# Reshaping a minibinder for a GyrI-like protein

The target was a GyrI-like small molecule binding domain-containing protein from Saccharopolyspora, possibly just one domain of it. Its binding site spanned several strands, a helix and neighbouring loops, mixing nonpolar side chains with charged ones and exposed backbone.

Target sequence: MPHLLAETQLTTVPAYRLITLRDQDTEPAANTRGIIEQAQQTIAASTDDELYISCAQDLSPVTVTVHVWDSQPDTSQSLSSRLSLHCPSGQLVLGSPTGDAIGIELPHGPGTYSAVEYHRQLLAQLEATPSEPLPAPADRRPDTEHYLIHLWLDTPLPS

Starting binder, 72 residues: KSRRRYALLNMYVFLMELLDNNFPLSEEQKEKILELIEKIKNVDEEDAEELLKELKEFIEEFGLERPFPKLQ

The two are predicted to dock like this:
């Protein structure tokens, strides 16, 4: 039975419609544009070093929750493929490229992690029946997009 | 305090990725980006908030807010 080890949450306006997650010690990736374009198709995509979420808009805050598990959780409801993240320091940075960012200390420390992403678009707009009108932009609540990332350790780095 | 450190790290990564991914930058923009990268590397914690303001003003002033394609 997998156990939840940690939960971290950030609410921020996603600059360039992006949320990023990476270890603080990984180097900037050389193929960022291609991965961002892939995330526009699949919502989430990663290099080995940086995970991107492509949000639906960049004008209002989104909420991202990161759950760290001791082993692979149930991923049957995931909309993303399994992603990989190299975490050489065990200290992740969650944020947007030019906006807010926070740190996440991984309880099991450095290693290679697997990730899956779950997302909810604007909940009020998505939960309405197809025949109901969408709310006007001025009537939308802030923080209407929610993303959940599950992380778990695959391969620890030797101590 | 630590939020400013993480925001500066993300900004450093963003600026490096602009240089490394052949975004259309003028020579003036490239020179400014290199200058800002060096400022991030050398910033003391008491100056971090002001440097973040300078970085955000650069992004807005030179039109870098939208260097990546948006979802339709």
């Amino acid at each position: 039975m997998p156990h939840l080890l940690a939960e971290t949450q950030l609410t921020t306006v996603p600059a360039y419609r992006l949320i990023t997650l990476r270890d603080q010690d990984t180097e900037p990736a050389a193929n960022t544009r291609g991965i961002i374009e892939q995330a526009q198709q699949t919502i989430a995509a990663s290099t080995d070093d940086e995970l991107y979420i492509s949000c639906a808009q960049d004008l209002s805050p989104v909420t991202v929750t990161v759950h760290v598990w001791d082993s692979q959780p149930d991923t049957s409801q995931s909309l993303s493929s399994r992603l990989s993240l190299h975490c050489p320091s065990g200290q992740l940075v969650l944020g947007s490229p030019t906006g807010d960012a926070i740190g996440i200390e991984l309880p099991h420390g450095p290693g290679t992690y697997s990730a899956v992403e779950y997302h909810r678009q604007l909940l009020a707009q998505l939960e309405a029946t197809p025949s109901e009108p969408l709310p006007a932009p001025a009537d939308r609540r802030p923080d209407t997009e929610h993303y959940l990332i599950h992380l778990w350790l695959d391969t620890p780095l030797p101590s | 305090k630590s939020r400013r450190r993480y925001a500066l790290l993300n900004m450093y990564v963003f600026l490096m990725e602009l240089l490394d991914n052949n975004f259309p930058l003028s020579e003036e923009q490239k020179e400014k980006i290199l200058e800002l990268i060096e400022k991030i590397k050398n910033v003391d914690e008491e100056d971090a908030e002001e440097l973040l303001k300078e970085l955000k003003e650069f992004i807005e002033e030179f039109g870098l807010e939208r260097p990546f394609p948006k979802l339709q």

Every structure and binding effect described here was inferred by computation, not observed in an experiment.

At the start, the binder's first helix lay across the site, from target Ile102 to Pro28 and Thr32, while its tail reached target Tyr16 and Ile36. Each trial made swaps in the reference, the best design up to that point.

## Trial 1: N22D and K56R

N22D with K56R scored above the starting design. Binder position 22, in a loop, had no stable contact either way, and Arg56 in the third helix only grazed target Thr98, as lysine had. Binder Leu71 lost a backbone hydrogen bond to target Arg17. The contacts left the gain unexplained, but both swaps were carried forward.

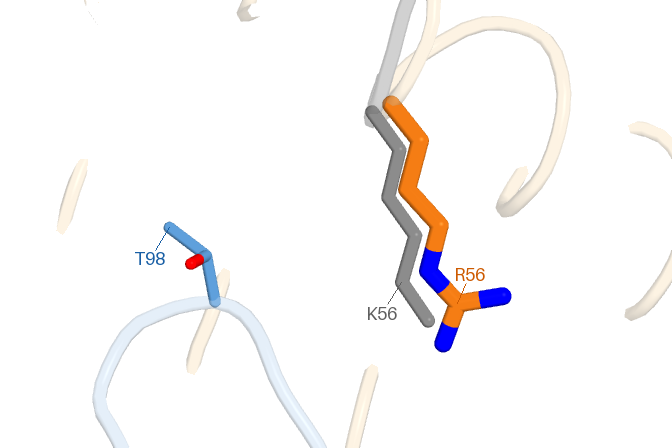
K56R beside target Thr98, with the old side chain gray, the new one orange and target residues blue. Dashes in these pictures mark polar contacts in a single prediction; the text follows the consensus of the predictions, so the two can differ.

## Trial 2: Y12M, M16A and N21R

Y12M, M16A and N21R ranked far lower than the reference, with no reliable pose. Binder Tyr12 had made no lasting contact, but Met16 had rested on target Pro28, and Asn21 had hydrogen-bonded to the backbone of target Asn31 and Thr32. Alanine may have been too short, or arginine too long to replace that compact amide.

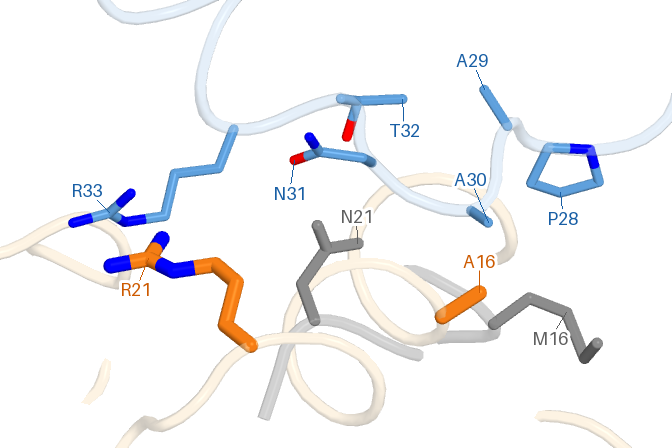
N21R and M16A with target Pro28 through Arg33.

## Trial 3: R5Q, N10V and M16K

Together, R5Q, N10V and M16K were predicted to boost binding. All sat in the first helix, where position 5 stayed clear of the target. Binder Val10 traded asparagine's hydrogen bond to the target Ser96 backbone for packing against Gly95 and Ser96. Binder Lys16 still leaned on target Pro28, plausibly through its methionine-like hydrocarbon stem. No single swap could take the credit, and all three entered the reference.

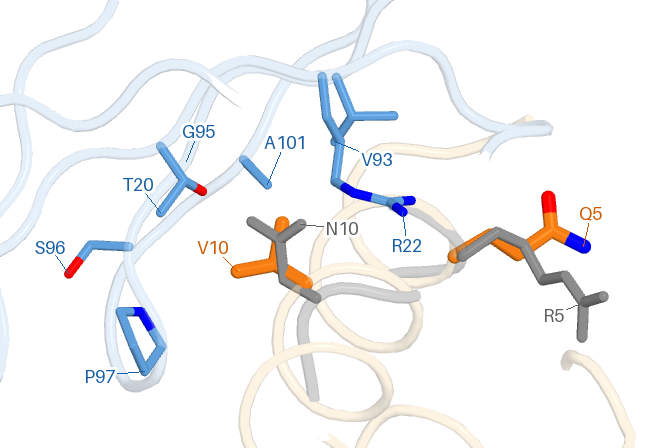
N10V and R5Q with target Val93, Gly95, Ser96 and Pro97.

## Trial 4: V10H and E17S

The predicted effect of V10H and E17S was strongly negative, and the binder found no dependable placement. Histidine may have been too rigid and bulky for valine's place against target Gly95 and Ser96. Serine probably lacked the reach of binder Glu17, which had touched target Thr32 and hydrogen-bonded to Tyr52.

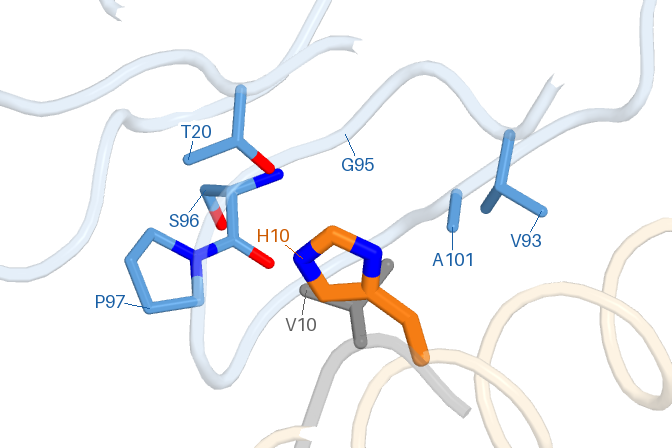
V10H with target Thr20, Val93, Gly95 and Ser96.

## Trial 5: R56H and L71I

R56H and L71I scored far below the reference, leaving the pose uncertain. In the current reference, binder Arg56 hydrogen-bonded to the target Thr98 backbone, whereas Leu71 in the tail held no stable contact. The shorter histidine was therefore the likelier cause, although it was never tried alone.

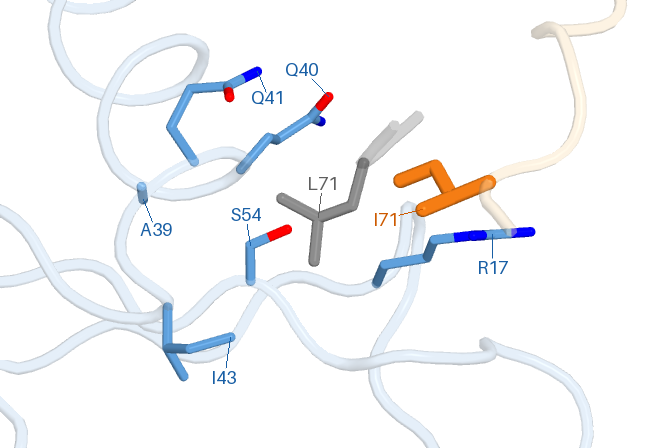
L71I overlaid on the reference pose, near target Arg17 and Gln40.

## Trial 6: D22V and L71F

D22V and L71F were predicted to be neutral. Binder Asp22 had hydrogen-bonded through its backbone to target Arg33, which valine only brushed, and Phe71 made just a glancing contact with target Gln40. Neither nonpolar side chain seemed to find a surface to bury itself against, and the reference stayed.

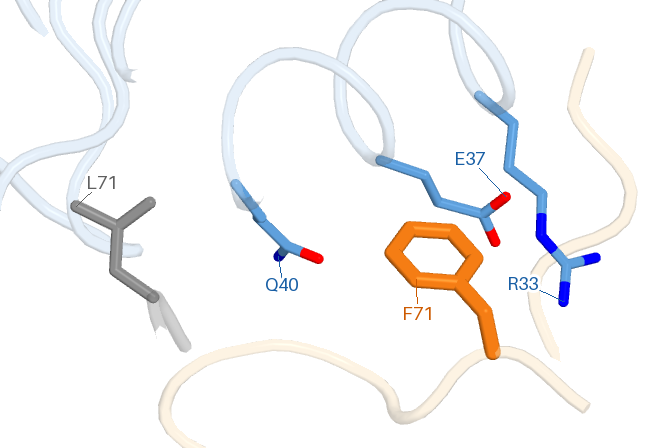
L71F in the variant's pose, near target Arg33, Glu37 and Gln40.

## Trial 7: F23Y, F62L and F68I

F23Y, F62L and F68I were predicted to diminish binding sharply, and no trustworthy complex emerged. Binder Phe23 had lain against target Arg33, and Phe68 against target Tyr16 and Ile36. Isoleucine may have covered that nonpolar patch poorly. Phe62 had no regular target contact, though it might have supported the binder's fold.

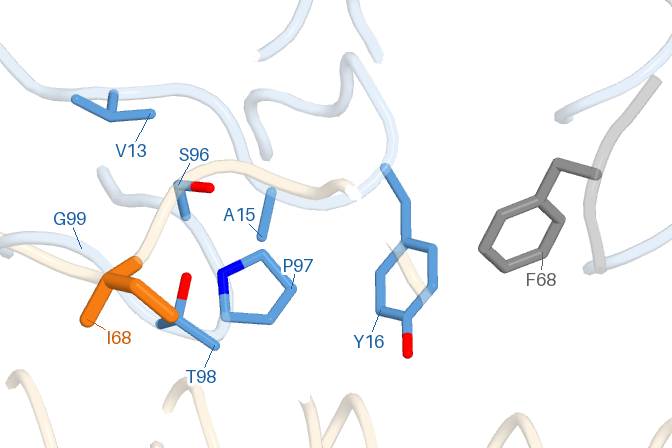
F68I overlaid on the reference pose, with target Tyr16, Pro97 and Thr98.

## Trial 8: E17Q, D20V and F23L

E17Q, D20V and F23L ranked level with the reference. Binder Glu17 had sat near the like-charged target Glu50; glutamine hydrogen-bonded to it while keeping the bond to Tyr52. Binder Val20 skimmed target Ala29 and Ala30, and Leu23 took over the packing on target Arg33. Losses elsewhere, including binder Phe68's contact with target Tyr16, may have offset the charge relief. The swaps were dropped.

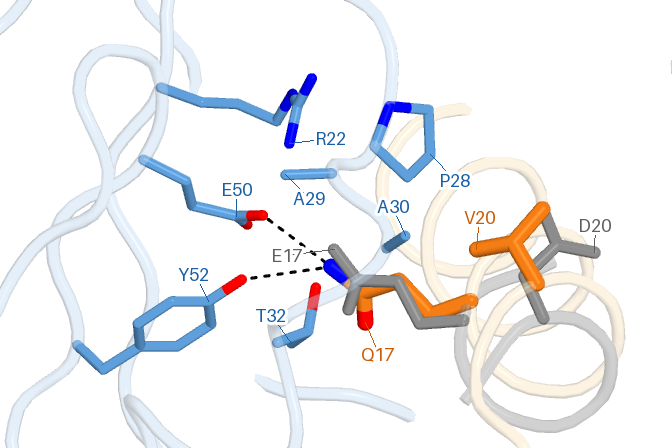
E17Q and D20V with target Pro28, Ala30, Glu50 and Tyr52.

## Trial 9: V13S and E17M

For V13S and E17M, the predicted effect was negligible. Binder Ser13 hydrogen-bonded to target Arg22, where valine had packed, and still touched Pro28. Binder Met17 removed the repulsion with target Glu50 and reached Ile36, but gave up the Tyr52 bond. These exchanges apparently balanced, and the reference was unchanged.

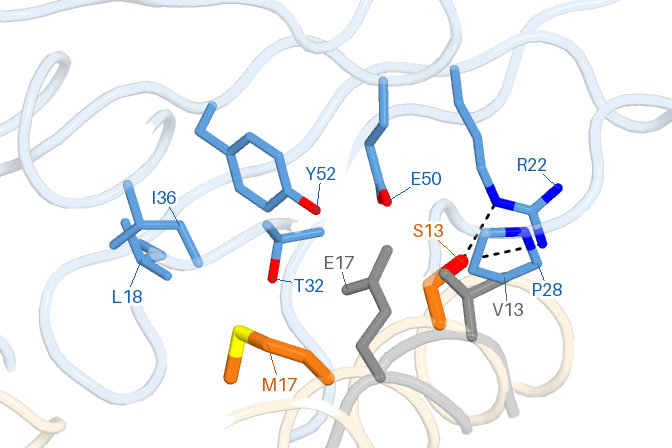
E17M and V13S with target Arg22, Pro28, Ile36 and Glu50.

## Trial 10: K1L and F14M

K1L with F14M ranked much lower and gave no credible pose. Binder Lys1 had scarcely met target Gln24, while Phe14, in the first helix, had packed against target Tyr16 and Pro97. Flat rings suit both of those partners, so exchanging one for flexible methionine was the more probable problem.

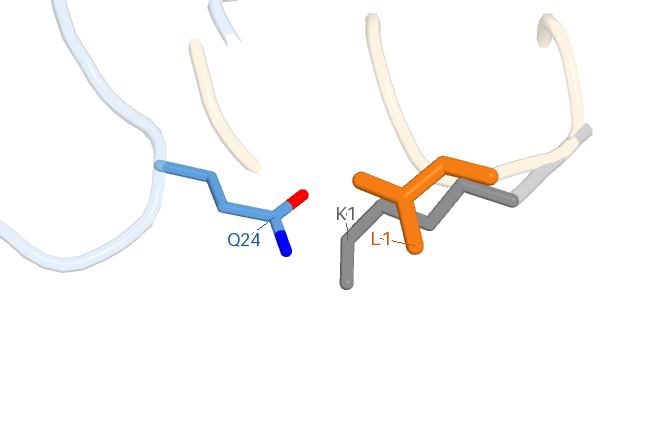
K1L overlaid on the reference pose, beside target Gln24.

## Trial 11: M11P, P69T and K70F

M11P, P69T and K70F were predicted to be highly deleterious. Binder Met11 had covered target Pro97 and Thr98; proline met Gly99 instead. Proline tends to distort helices, which might explain why nearby binder Arg3 lost its salt bridge to target Asp100. In the tail, Thr69 lost proline's contact with target Glu37, and Phe70 removed a charge near target Arg17 but made only faint contacts.

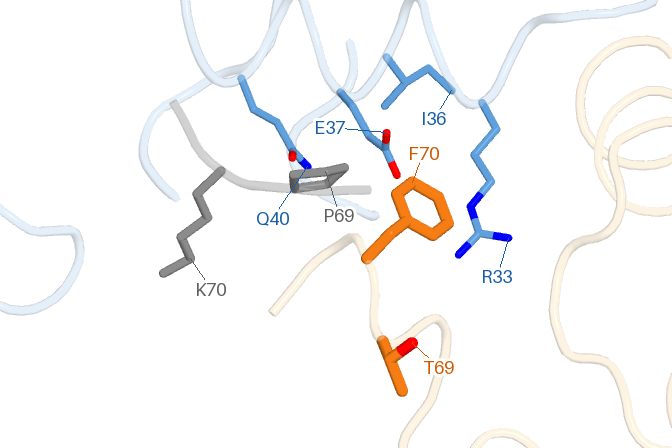
K70F and P69T in the variant's pose, with target Arg33, Glu37 and Gln40.

## Trial 12: A7M, V13N and E17M

A7M, V13N and E17M were predicted to be beneficial. Binder Met7 packed against target Asp100 and Ala101, across a gap that alanine had hardly bridged. Binder Asn13 kept valine's contacts with target Arg22 and Pro28 and added a hydrogen bond to Glu50. Binder Met17 lay on target Thr32 and Ile36, with no charge to oppose Glu50.

Since E17M had also appeared in the neutral trial 9, the gain may have needed Met7, Asn13 or both. This design became the reference.

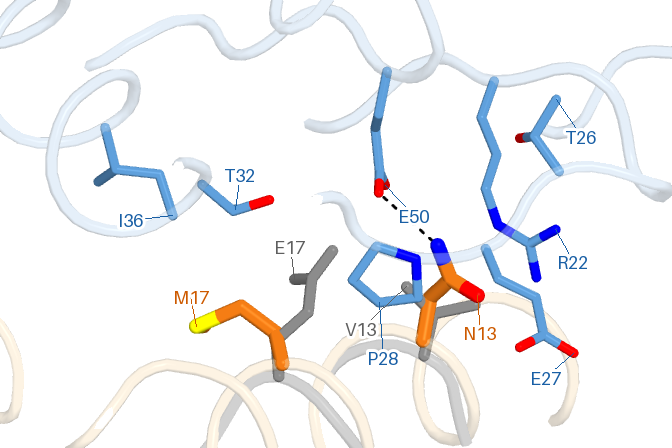
E17M and V13N with target Arg22, Pro28, Thr32, Ile36 and Glu50.

## Trial 13: V10T, F14L and P67I

V10T, F14L and P67I scored well below the new reference, without a settled pose. Binder Val10 had fitted against target Gly95 through Pro97, and both Phe14 and the tail's Pro67 had touched target Tyr16. Changing two partners of that tyrosine at once may have loosened the patch.

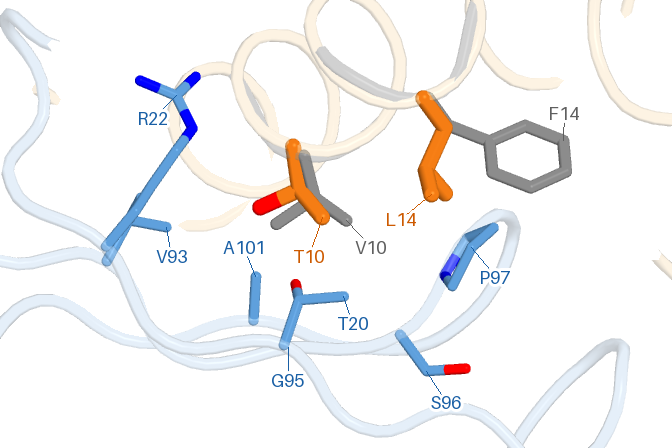
V10T and F14L overlaid on the reference pose, with target Gly95, Ser96 and Pro97.

## Trial 14: L9E, F14W and D22E

L9E, F14W and D22E had a large negative predicted effect, and the binder shifted. Its Trp14 left target Tyr16 and Pro97 for Ile43 and His119, while Glu9 and Glu22 lost their predecessors' contacts. Tryptophan may have been too large for the original spot, and glutamate a poor substitute for leucine against nonpolar target Val93.

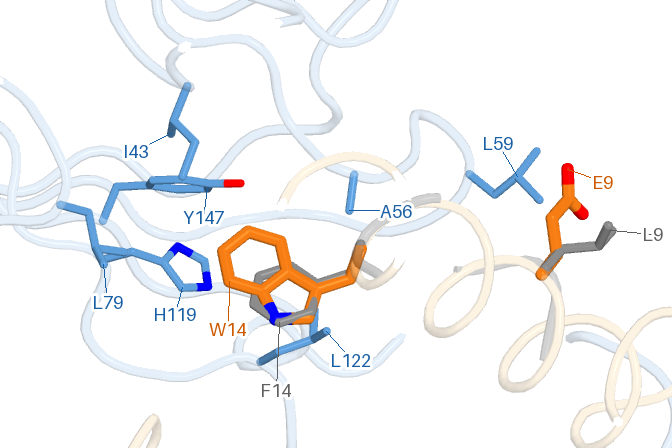
F14W and L9E in the variant's pose, with target Ile43, His119 and Leu122.

## Trial 15: R3K, L9H and F14I

The combination of R3K, L9H and F14I ranked far lower and docked differently. Binder Lys3 lacked arginine's salt bridge to target Asp100, and His9 moved from target Val93 to Pro28 and Ala29. Binder Ile14 touched target Tyr16 and Leu18 but no longer Pro97. The original placement seemed to depend on at least one of the replaced side chains.

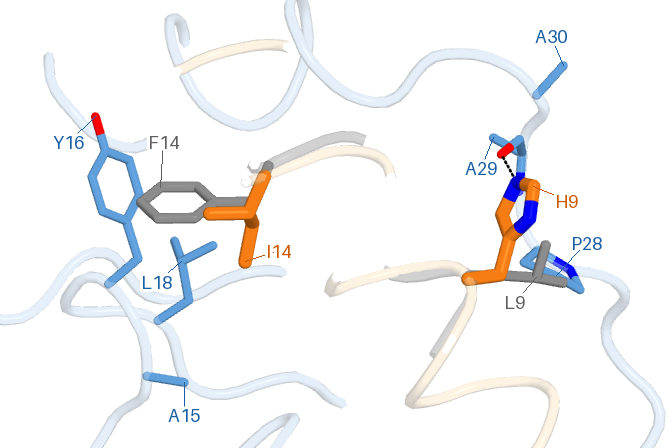
F14I and L9H in the variant's pose, with target Tyr16, Leu18, Pro28 and Ala29.

## Trial 16: F14L, M17G and F23E

F14L, M17G and F23E were predicted to diminish binding greatly, with no convincing pose. The binder again lost the ring facing target Tyr16 and Pro97. Glycine left nothing to cover target Thr32 and Ile36 and could have destabilized the helix. Glutamate might have paired with target Arg33, where Phe23 had packed, but it did not rescue the set.

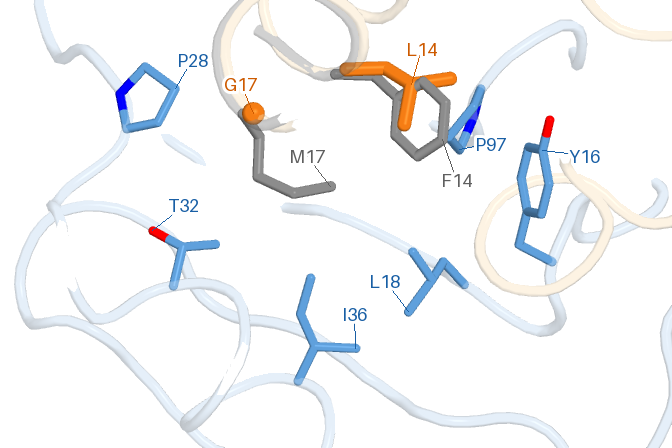
F14L and M17G overlaid on the reference pose, with target Tyr16, Thr32, Ile36 and Pro97.

## Trial 17: L9I, N21T and F68M

L9I, N21T and F68M scored far below the reference. Binder Ile9 still touched target Val93 but lost the backbone hydrogen bond to Arg22. Binder Asn21 had hydrogen-bonded to the backbone of target Ala29, Thr32 and Arg33; threonine merely rested on Arg33. Binder Met68 only grazed the target, where phenylalanine had covered Tyr16, Leu18 and Ile36. Any of these losses could have contributed.

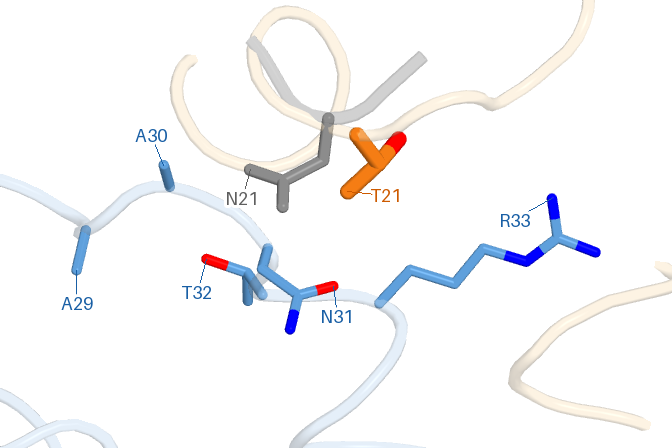
N21T with target Ala29 through Arg33.

## Trial 18: V10Q and I59L

V10Q and I59L were predicted to leave binding about the same. Binder Gln10 exchanged valine's packing for hydrogen bonds to target Thr20 and the Ser96 backbone, plus contact with Val93 and Ala101. In the third helix, Leu59 kept target Thr98 but lost Tyr16. Position 10 evidently tolerated a flexible polar side chain, but the reference stayed.

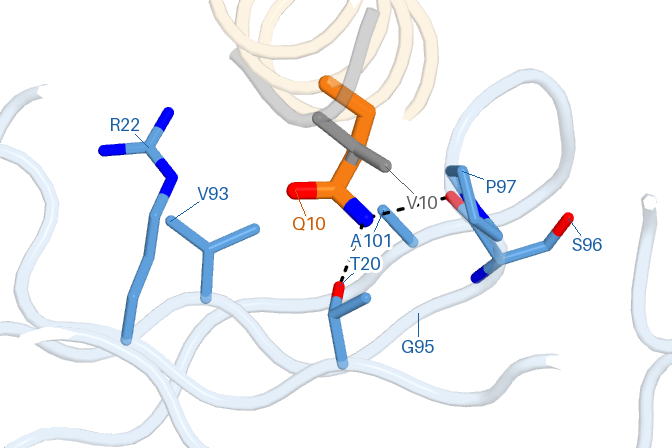
V10Q with target Thr20, Val93, Ser96 and Ala101.

## The final design

The best design came from trial 12 and carried R5Q, A7M, N10V, V13N, M16K, E17M, N22D and K56R. It ranked far higher than the start, with a confidently predicted interface.

Final sequence: KSRRQYMLLVMYNFLKMLLDNDFPLSEEQKEKILELIEKIKNVDEEDAEELLKELREFIEEFGLERPFPKLQ

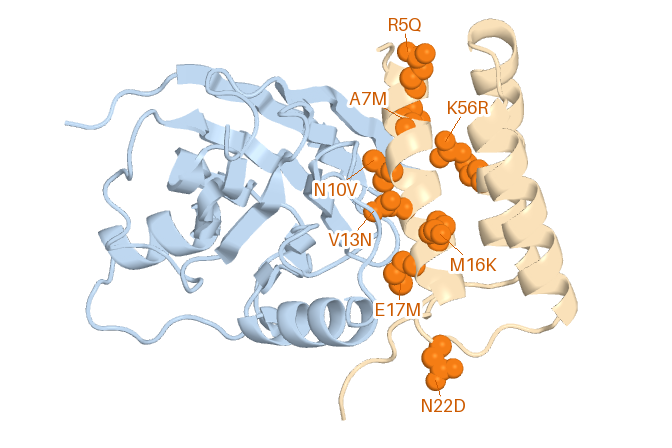
The final complex, with the target pale blue, the binder pale orange and side chains changed from the start as orange spheres.

## What this target wanted

The predictions favored a largely nonpolar face on the binder's first helix: Tyr6 and Leu9 on target Val93, Met7 on Ala101, Met11 on Pro97 and Thr98, and Met17 on Thr32 and Ile36. Binder position 10 accepted valine or glutamine. Phenylalanine was favored at binder positions 14 and 68, both against target Tyr16; every variant replacing either ranked far lower, though always alongside other swaps.

Polar contacts completed the modelled interface. Binder Arg3 paired with target Asp100, Lys16 with Glu27 and Asn13 with Glu50. Binder Asn21 bonded to target backbone around Thr32, and Arg56 to that of Thr98.

The predictions disfavored sets that put proline or glycine in the first helix, shrank position 17 or replaced Leu9 or Asn21. Extra nonpolar surface at peripheral binder positions 20, 22 and 71 brought no predicted gain.